User: The target is a UspA domain-containing protein from Burkholderiaceae: MLKLLVPVGQSQRSLQAVRHAAFLYHERCASEVVLVNVQPPLESTRLEAFHSLAKLRQIEHDFSEGELAQAIGILKDADVKYSVAMKVGPIADAIAACATENGCDEIVVVAPRRDPVHALTHCFHRSILDRLVRIASVPVTAVR

The starting design is a 63-residue minibinder: GKKYIAGIDVLYNPEKGVFNFELSVEPVDDEEDEDDEVAQRIMQELRKMKVELNKLLTALVNQ

Computed backbone of the complex, before any changes:
Amino acid sequence: MLKLLVPVGQSQRSLQAVRHAAFLYHERCASEVVLVNVQPPLESTRLEAFHSLAKLRQIEHDFSEGELAQAIGILKDADVKYSVAMKVGPIADAIAACATENGCDEIVVVAPRRDPVHALTHCFHRSILDRLVRIASVPVTAVR
Amino acid sequence: GKKYIAGIDVLYNPEKGVFNFELSVEPVDDEEDEDDEVAQRIMQELRKMKVELNKLLTALVNQ
Repeated sequence: MLKLLVPVGQSQRSLQAVRHAAFLYHERCASEVVLVNVQPPLESTRLEAFHSLAKLRQIEHDFSEGELAQAIGILKDADVKYSVAMKVGPIADAIAACATENGCDEIVVVAPRRDPVHALTHCFHRSILDRLVRIASVPVTAVR
Repeated sequence: GKKYIAGIDVLYNPEKGVFNFELSVEPVDDEEDEDDEVAQRIMQELRKMKVELNKLLTALVNQ
């Protein structure tokens, strides 16, 4: 049975990755879920001083704190065995490292939104997914 | 009725011997809603299909 890693708090405004992990647990494909919250390095906060991009990232950061609580609620309500890890660093690299450190067999993430209204956030999250797929040693499943 | 685009994308990495999946259900003309029961039912079917597809593809590659 698989040990799943589910990143939460990348401000994707979706709990579909956590719901997919709960599905796999209920289907007896998975035995444990690790939730990881990744915060970008402190140096990136100075680069985010650019007005519109920085404001967009602020909104996404505020959402991520609520996403972790909601993810935990979903797993508790489904009686899923889970743990929580906190990481700081480049997002894709920190996720891949967390998977290795915890012996995870699969990474389940939120798929990027295809909505053209959110083109800047779509490109950002797509680049994170693309890098994660390149560097991870385990399967990556993206869900939206 | 409300229209959806739903799909499963599969990427095979031969260097690592793994399959990566992307599952999505997106409404065409409306905003995403976590409480959309039709979208949830469609996604539930995609999750089942992903599990079966992963088993099939893994078996084929390991022959």

Where do they meet?

Model: The binder's second strand pairs with the target's last strand through backbone hydrogen bonds to V140, A142 and R144. The binder's helix lies against target H20 and F23, and an acidic binder loop reaches several target arginines. All structures and binding outcomes here come from a model, and none is measured.

User: What does the first step, E32Q+E34V, do to the binder?

Model: Both changes are in the acidic loop, where E32 forms salt bridges with target R113 and R144, and E34 with target R19. Predicted affinity decreases, so the starting design remains the current lead. The variant cannot be placed reliably on the target. Leaving neither position with a negative charge may loosen the loop, but the two effects cannot be separated.

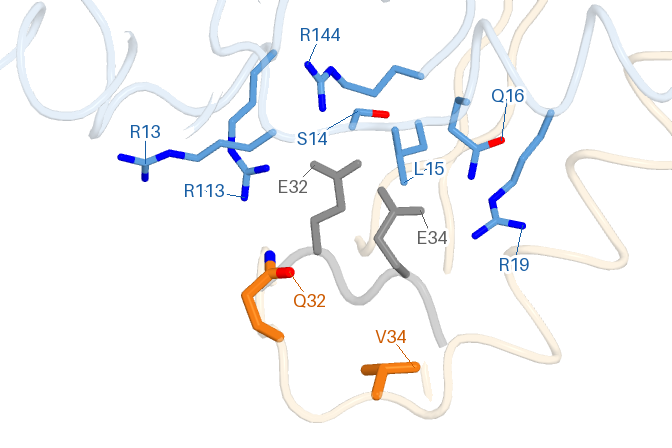
E32Q+E34V laid onto the earlier pose near target R19, R113 and R144, with old side chains gray, new ones orange and target residues blue. Throughout, dashed lines are the polar contacts of just the one model drawn; some don't hold up in repeat predictions, and the text doesn't count them.

User: What about R47Q?

Model: R47, on the binder's helix, hydrogen-bonds to target Q16 and rests against R19, H20 and F23. Predicted affinity is about the same, and the change is not kept. Glutamine still touches H20 and F23 and hydrogen-bonds to H20, which suggests that the positive charge is dispensable.

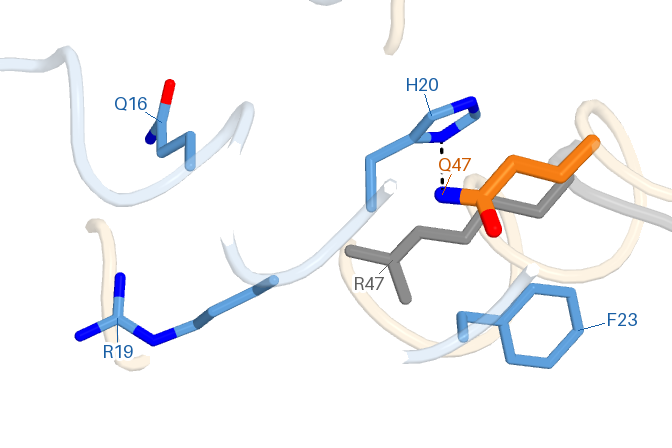
R47Q beside target Q16, R19, H20 and F23.

User: And E22L+R47A?

Model: E22, on the pairing strand, touches target A111 and A142 and forms a salt bridge with R126, while R47 has the helix contacts just described. This variant is predicted to bind far more tightly and becomes the current lead. L22 lies against target A142 and R144, and A47 keeps the contact with F23. Nearby, binder K16 trades its hydrogen bonds for contact with target I135. Nonpolar side chains may be cheaper to bury here than charged ones, though neither change can be credited alone.

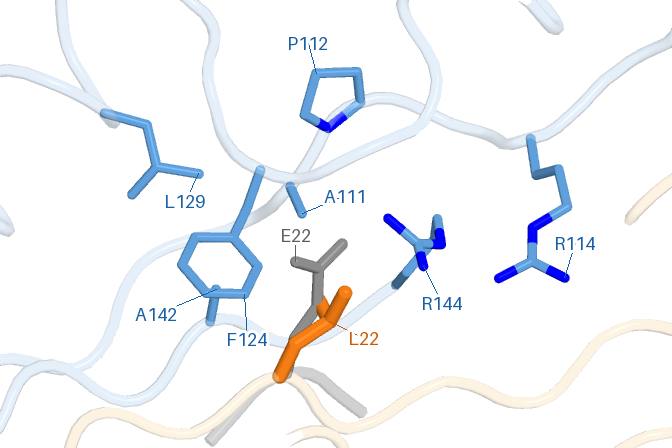
E22L among target A111, R114, A142 and R144.

User: How does F21T+K50R fare on that lead?

Model: Binder F21 pairs its backbone with target V140 and A142 and touches T141. K50, on the helix, also touches T141 and forms a salt bridge with target E106. The variant is far inferior by the score and is dropped. The binder adopts a different pose in which neither new residue keeps a lasting hold on the target. Losing the aromatic ring could be responsible, but so could the arginine.

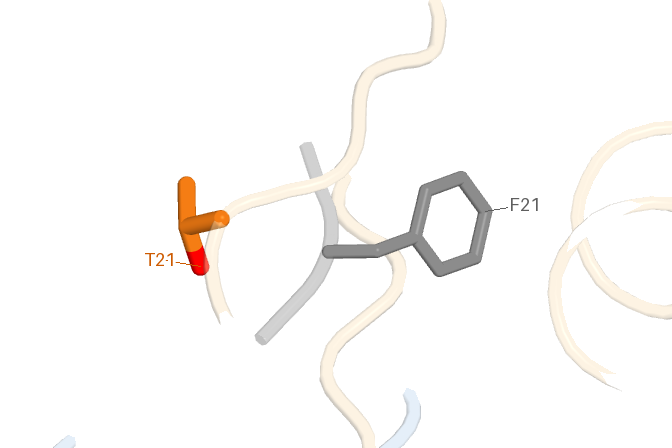
F21T, with the earlier binder laid onto the variant's pose.

User: What happens with N20M?

Model: N20, on the pairing strand, contacts target V133 and V140 and hydrogen-bonds to the V140 backbone. Predicted affinity decreases sharply, so N20 stays. No dependable pose emerges. Methionine lacks the amide that makes this hydrogen bond, a plausible reason for the loss.

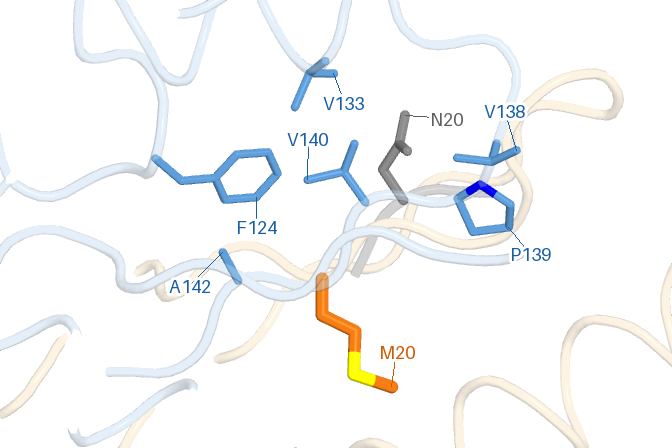
N20M laid onto the earlier pose near target V133, P139 and V140.

User: And L23E?

Model: Binder L23 sits against target T141 and V143, with its backbone bonded to A142 and R144. The variant is predicted to bind far more weakly and is set aside. Its placement is uncertain, but burying a charge against a valine is probably costly and may disturb the strand pairing.

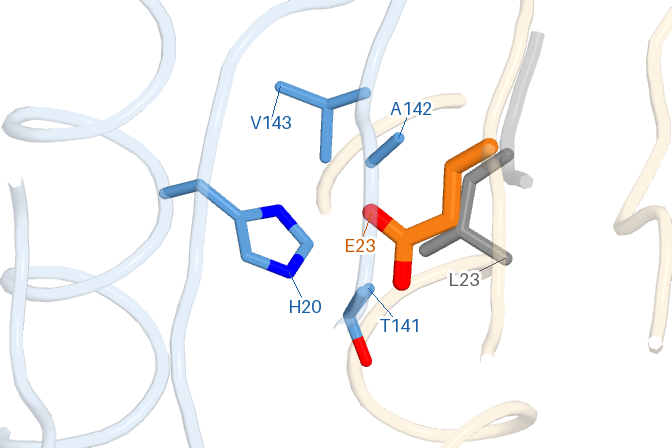
L23E laid onto the earlier pose near target H20, T141 and V143.

User: What does F21K do?

Model: This replaces only the phenylalanine that touches target T141 and pairs with V140 and A142. There is a large decrease in predicted affinity, and the current lead stands. The model finds no trustworthy arrangement. Lysine could make the same backbone bonds, so the side chain seems to matter, either at the interface or in the binder's own fold.

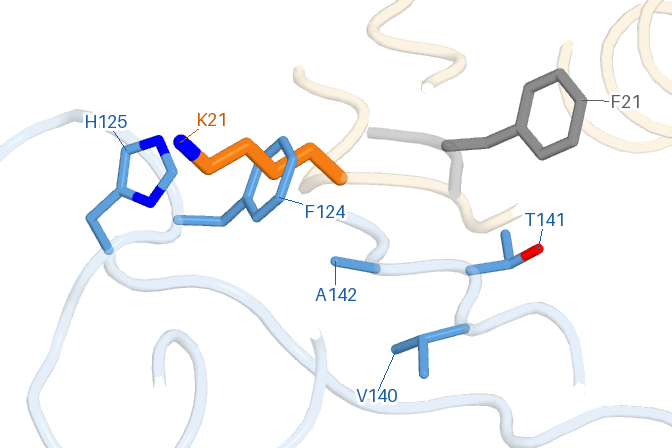
F21K laid onto the earlier pose near target V140, T141 and A142.

User: And F21Y?

Model: The same ring beside target T141 gains a hydroxyl. Predicted affinity is essentially unchanged, and the lead keeps F21. Tyrosine preserves both the backbone pairing and the T141 contact. Alongside the lysine and threonine variants, this points to a preference for an aromatic ring.

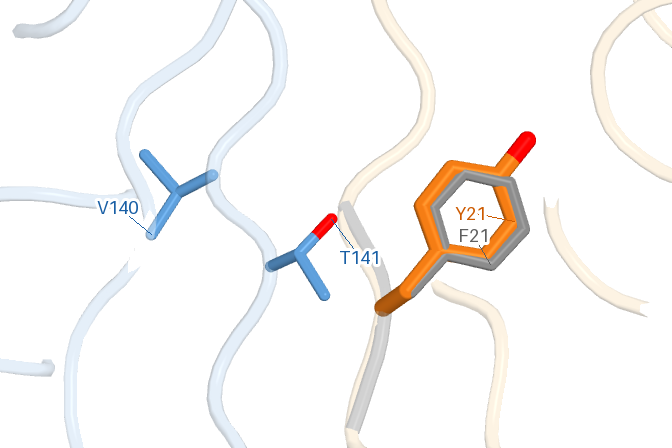
F21Y beside target V140 and T141.

User: How about L23W?

Model: Tryptophan replaces the leucine lying against target T141 and V143. By the score it is far inferior, so L23 stays. There is no reliable pose to inspect. Since tryptophan is also hydrophobic, the likely problem is too much bulk for the space.

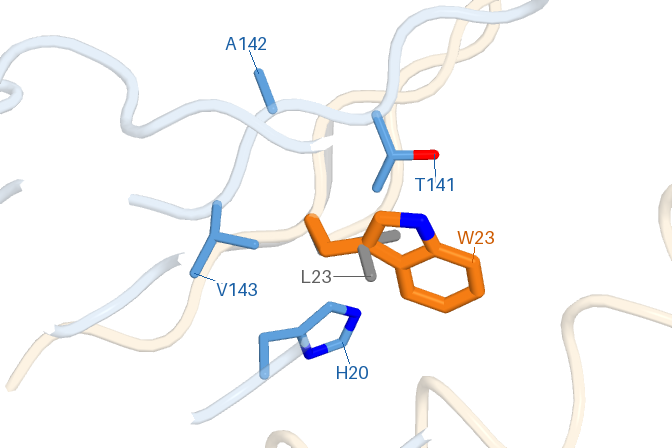
L23W with target H20, T141, A142 and V143.

User: What comes of A47S?

Model: In the current lead, A47 on the helix touches target F23. Predicted affinity decreases, and alanine is retained. Serine hydrogen-bonds to target H20 but loses F23. Arginine, glutamine and alanine all reach that ring, so the nonpolar contact appears to be worth more than the new bond.

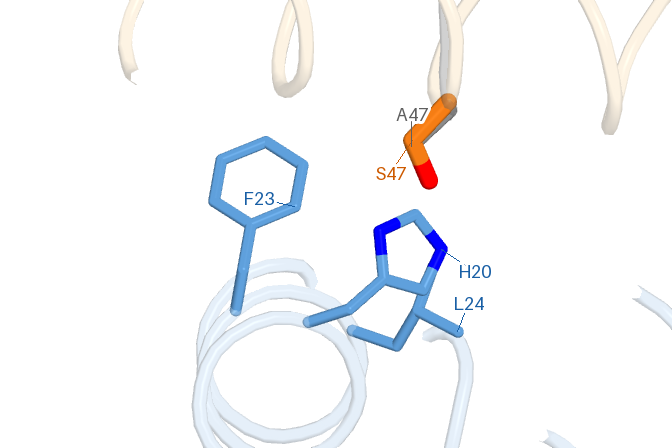
A47S beside target H20, F23 and L24.

User: And M43E?

Model: M43, a helical turn earlier, rests against target H20 and V143. The two designs are about level by the score, so M43 stays. Glutamate hydrogen-bonds to target Q16 and H20, which may offset the lost packing.

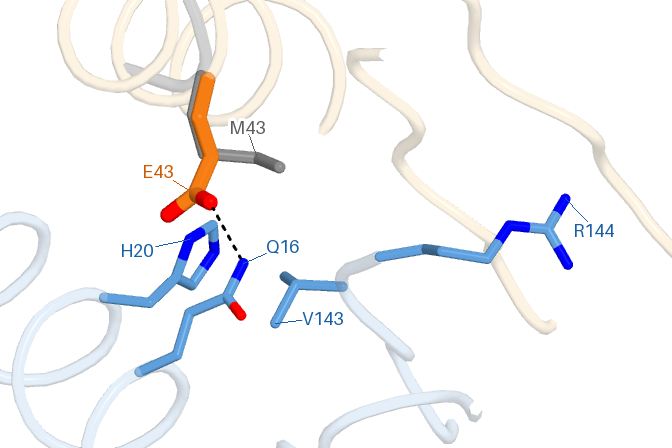
M43E among target Q16, H20, V143 and R144.

User: What does E32R do?

Model: In the current lead, loop residue E32 forms salt bridges with target R13 and R113. Predicted affinity increases, making this the new lead. R32 lies along R113 and hydrogen-bonds to the backbone of target R144, while binder E34 gains a salt bridge with R113. These gains may outweigh the repulsion between neighboring arginines.

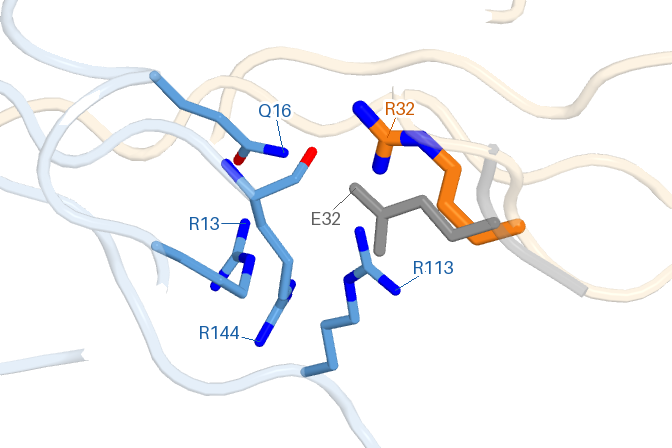
E32R among target R13, Q16, R113 and R144.

User: What about K48L?

Model: K48, on the binder's helix, leans on target F23. The variant is superior by the score, and the change is carried forward. Leucine keeps F23 and also touches target E27. A branched hydrocarbon probably suits the aromatic surface better than a flexible, charged lysine.

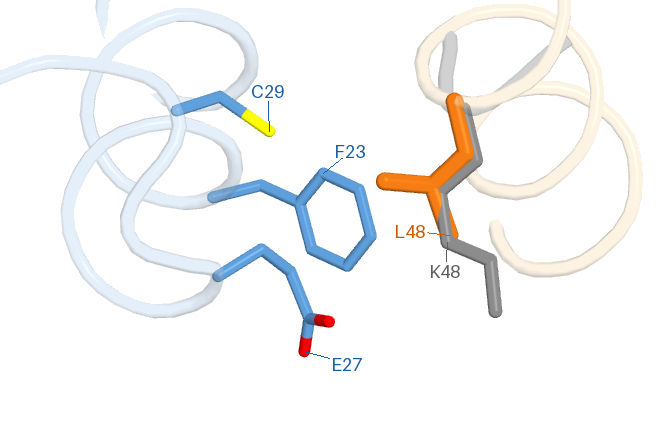
K48L beside target F23, E27 and C29.

User: And E34D?

Model: Loop residue E34 now forms a salt bridge with target R113. Predicted affinity holds roughly steady, and the lead keeps E34. Aspartate makes the same bridge, although binder S24 loses a hydrogen bond to target R144. Either length of acidic side chain seems to serve.

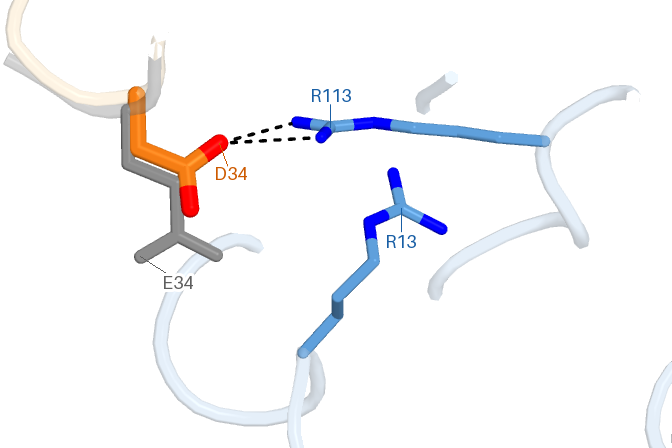
E34D beside target R13 and R113.

User: How does V18S fare?

Model: V18, early in the pairing strand, nestles against target V138 and P139. The variant is predicted to bind much more weakly and is discarded. Serine only grazes P139. Binder K16 also loses target I135 and A136, and N20 shifts its packing from target V133 to V140. Valine probably acts as a hydrophobic anchor for this end of the interface.

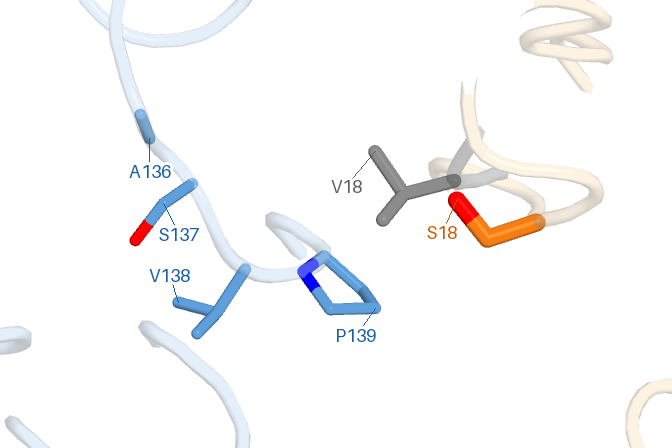
V18S beside target A136, S137, V138 and P139.

User: What happens with N54L?

Model: N54, on the helix, makes only glancing contact with target P139. Predicted affinity hardly moves, so the change is not adopted. Leucine settles against P139, but binder K50 loses its hydrogen bond to target T141, and the effects may cancel.

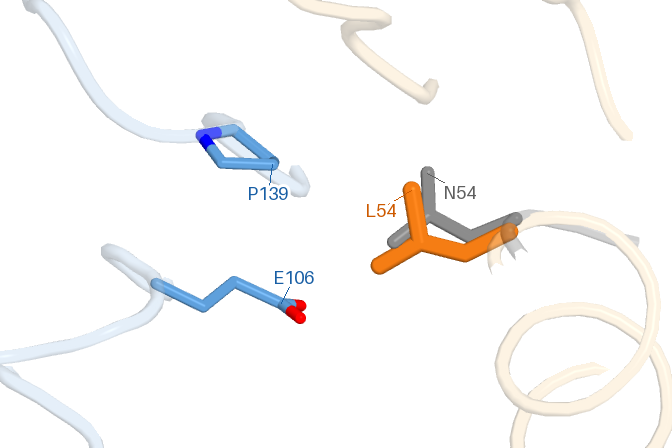
N54L beside target E106 and P139.

User: And L23D?

Model: L23 still covers target T141 and V143 from within the paired strand. Predicted affinity decreases greatly, leaving the current lead in place. The model cannot settle on a pose. As with glutamate, a buried charge is the likely cost, and aspartate is also poorly suited to strands.

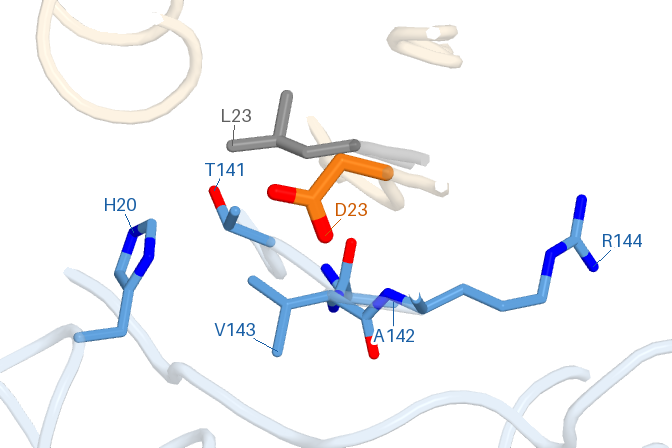
L23D laid onto the earlier pose near target H20, T141, V143 and R144.

User: Which design is best overall?

Model: The one carrying E22L+E32R+R47A+K48L, which has a confidently modelled interface and is predicted to bind far more tightly than the start: GKKYIAGIDVLYNPEKGVFNFLLSVEPVDDERDEDDEVAQRIMQELALMKVELNKLLTALVNQ

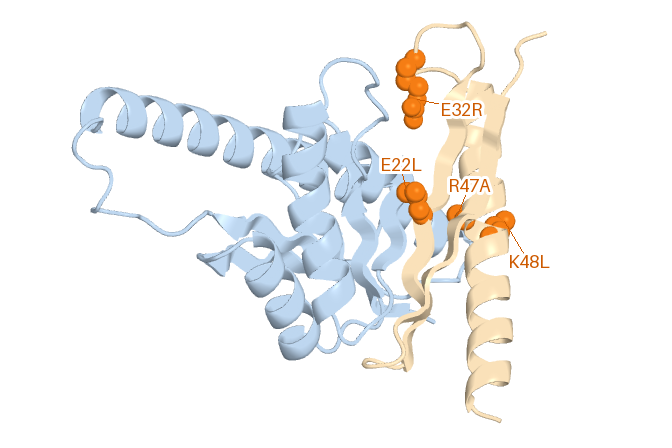
The whole final complex, with the target pale blue, the binder pale orange and side chains that differ from the start as orange spheres.

User: What does this target want from a binder?

Model: The predictions favor a binder strand paired with target V140 to R144 and supported by well-fitted side chains. These are a nonpolar valine at 18, a hydrogen-bonding asparagine at 20, an aromatic ring at 21 and leucine at 23. Leucine at 22 is favored together with alanine at 47, though their separate shares are unknown.

On the binder's helix, they favor nonpolar contact with target F23 from positions 47 and 48, while 43 and 54 tolerate the alternatives tried. In the loop, they favor arginine at 32 reaching the target R144 backbone, with an acid at 34 facing target R113.

The changes to avoid, by these predictions, are an acid or tryptophan at 23, lysine at 21, methionine at 20, serine at 18 or 47, and neutralizing 32 and 34 together.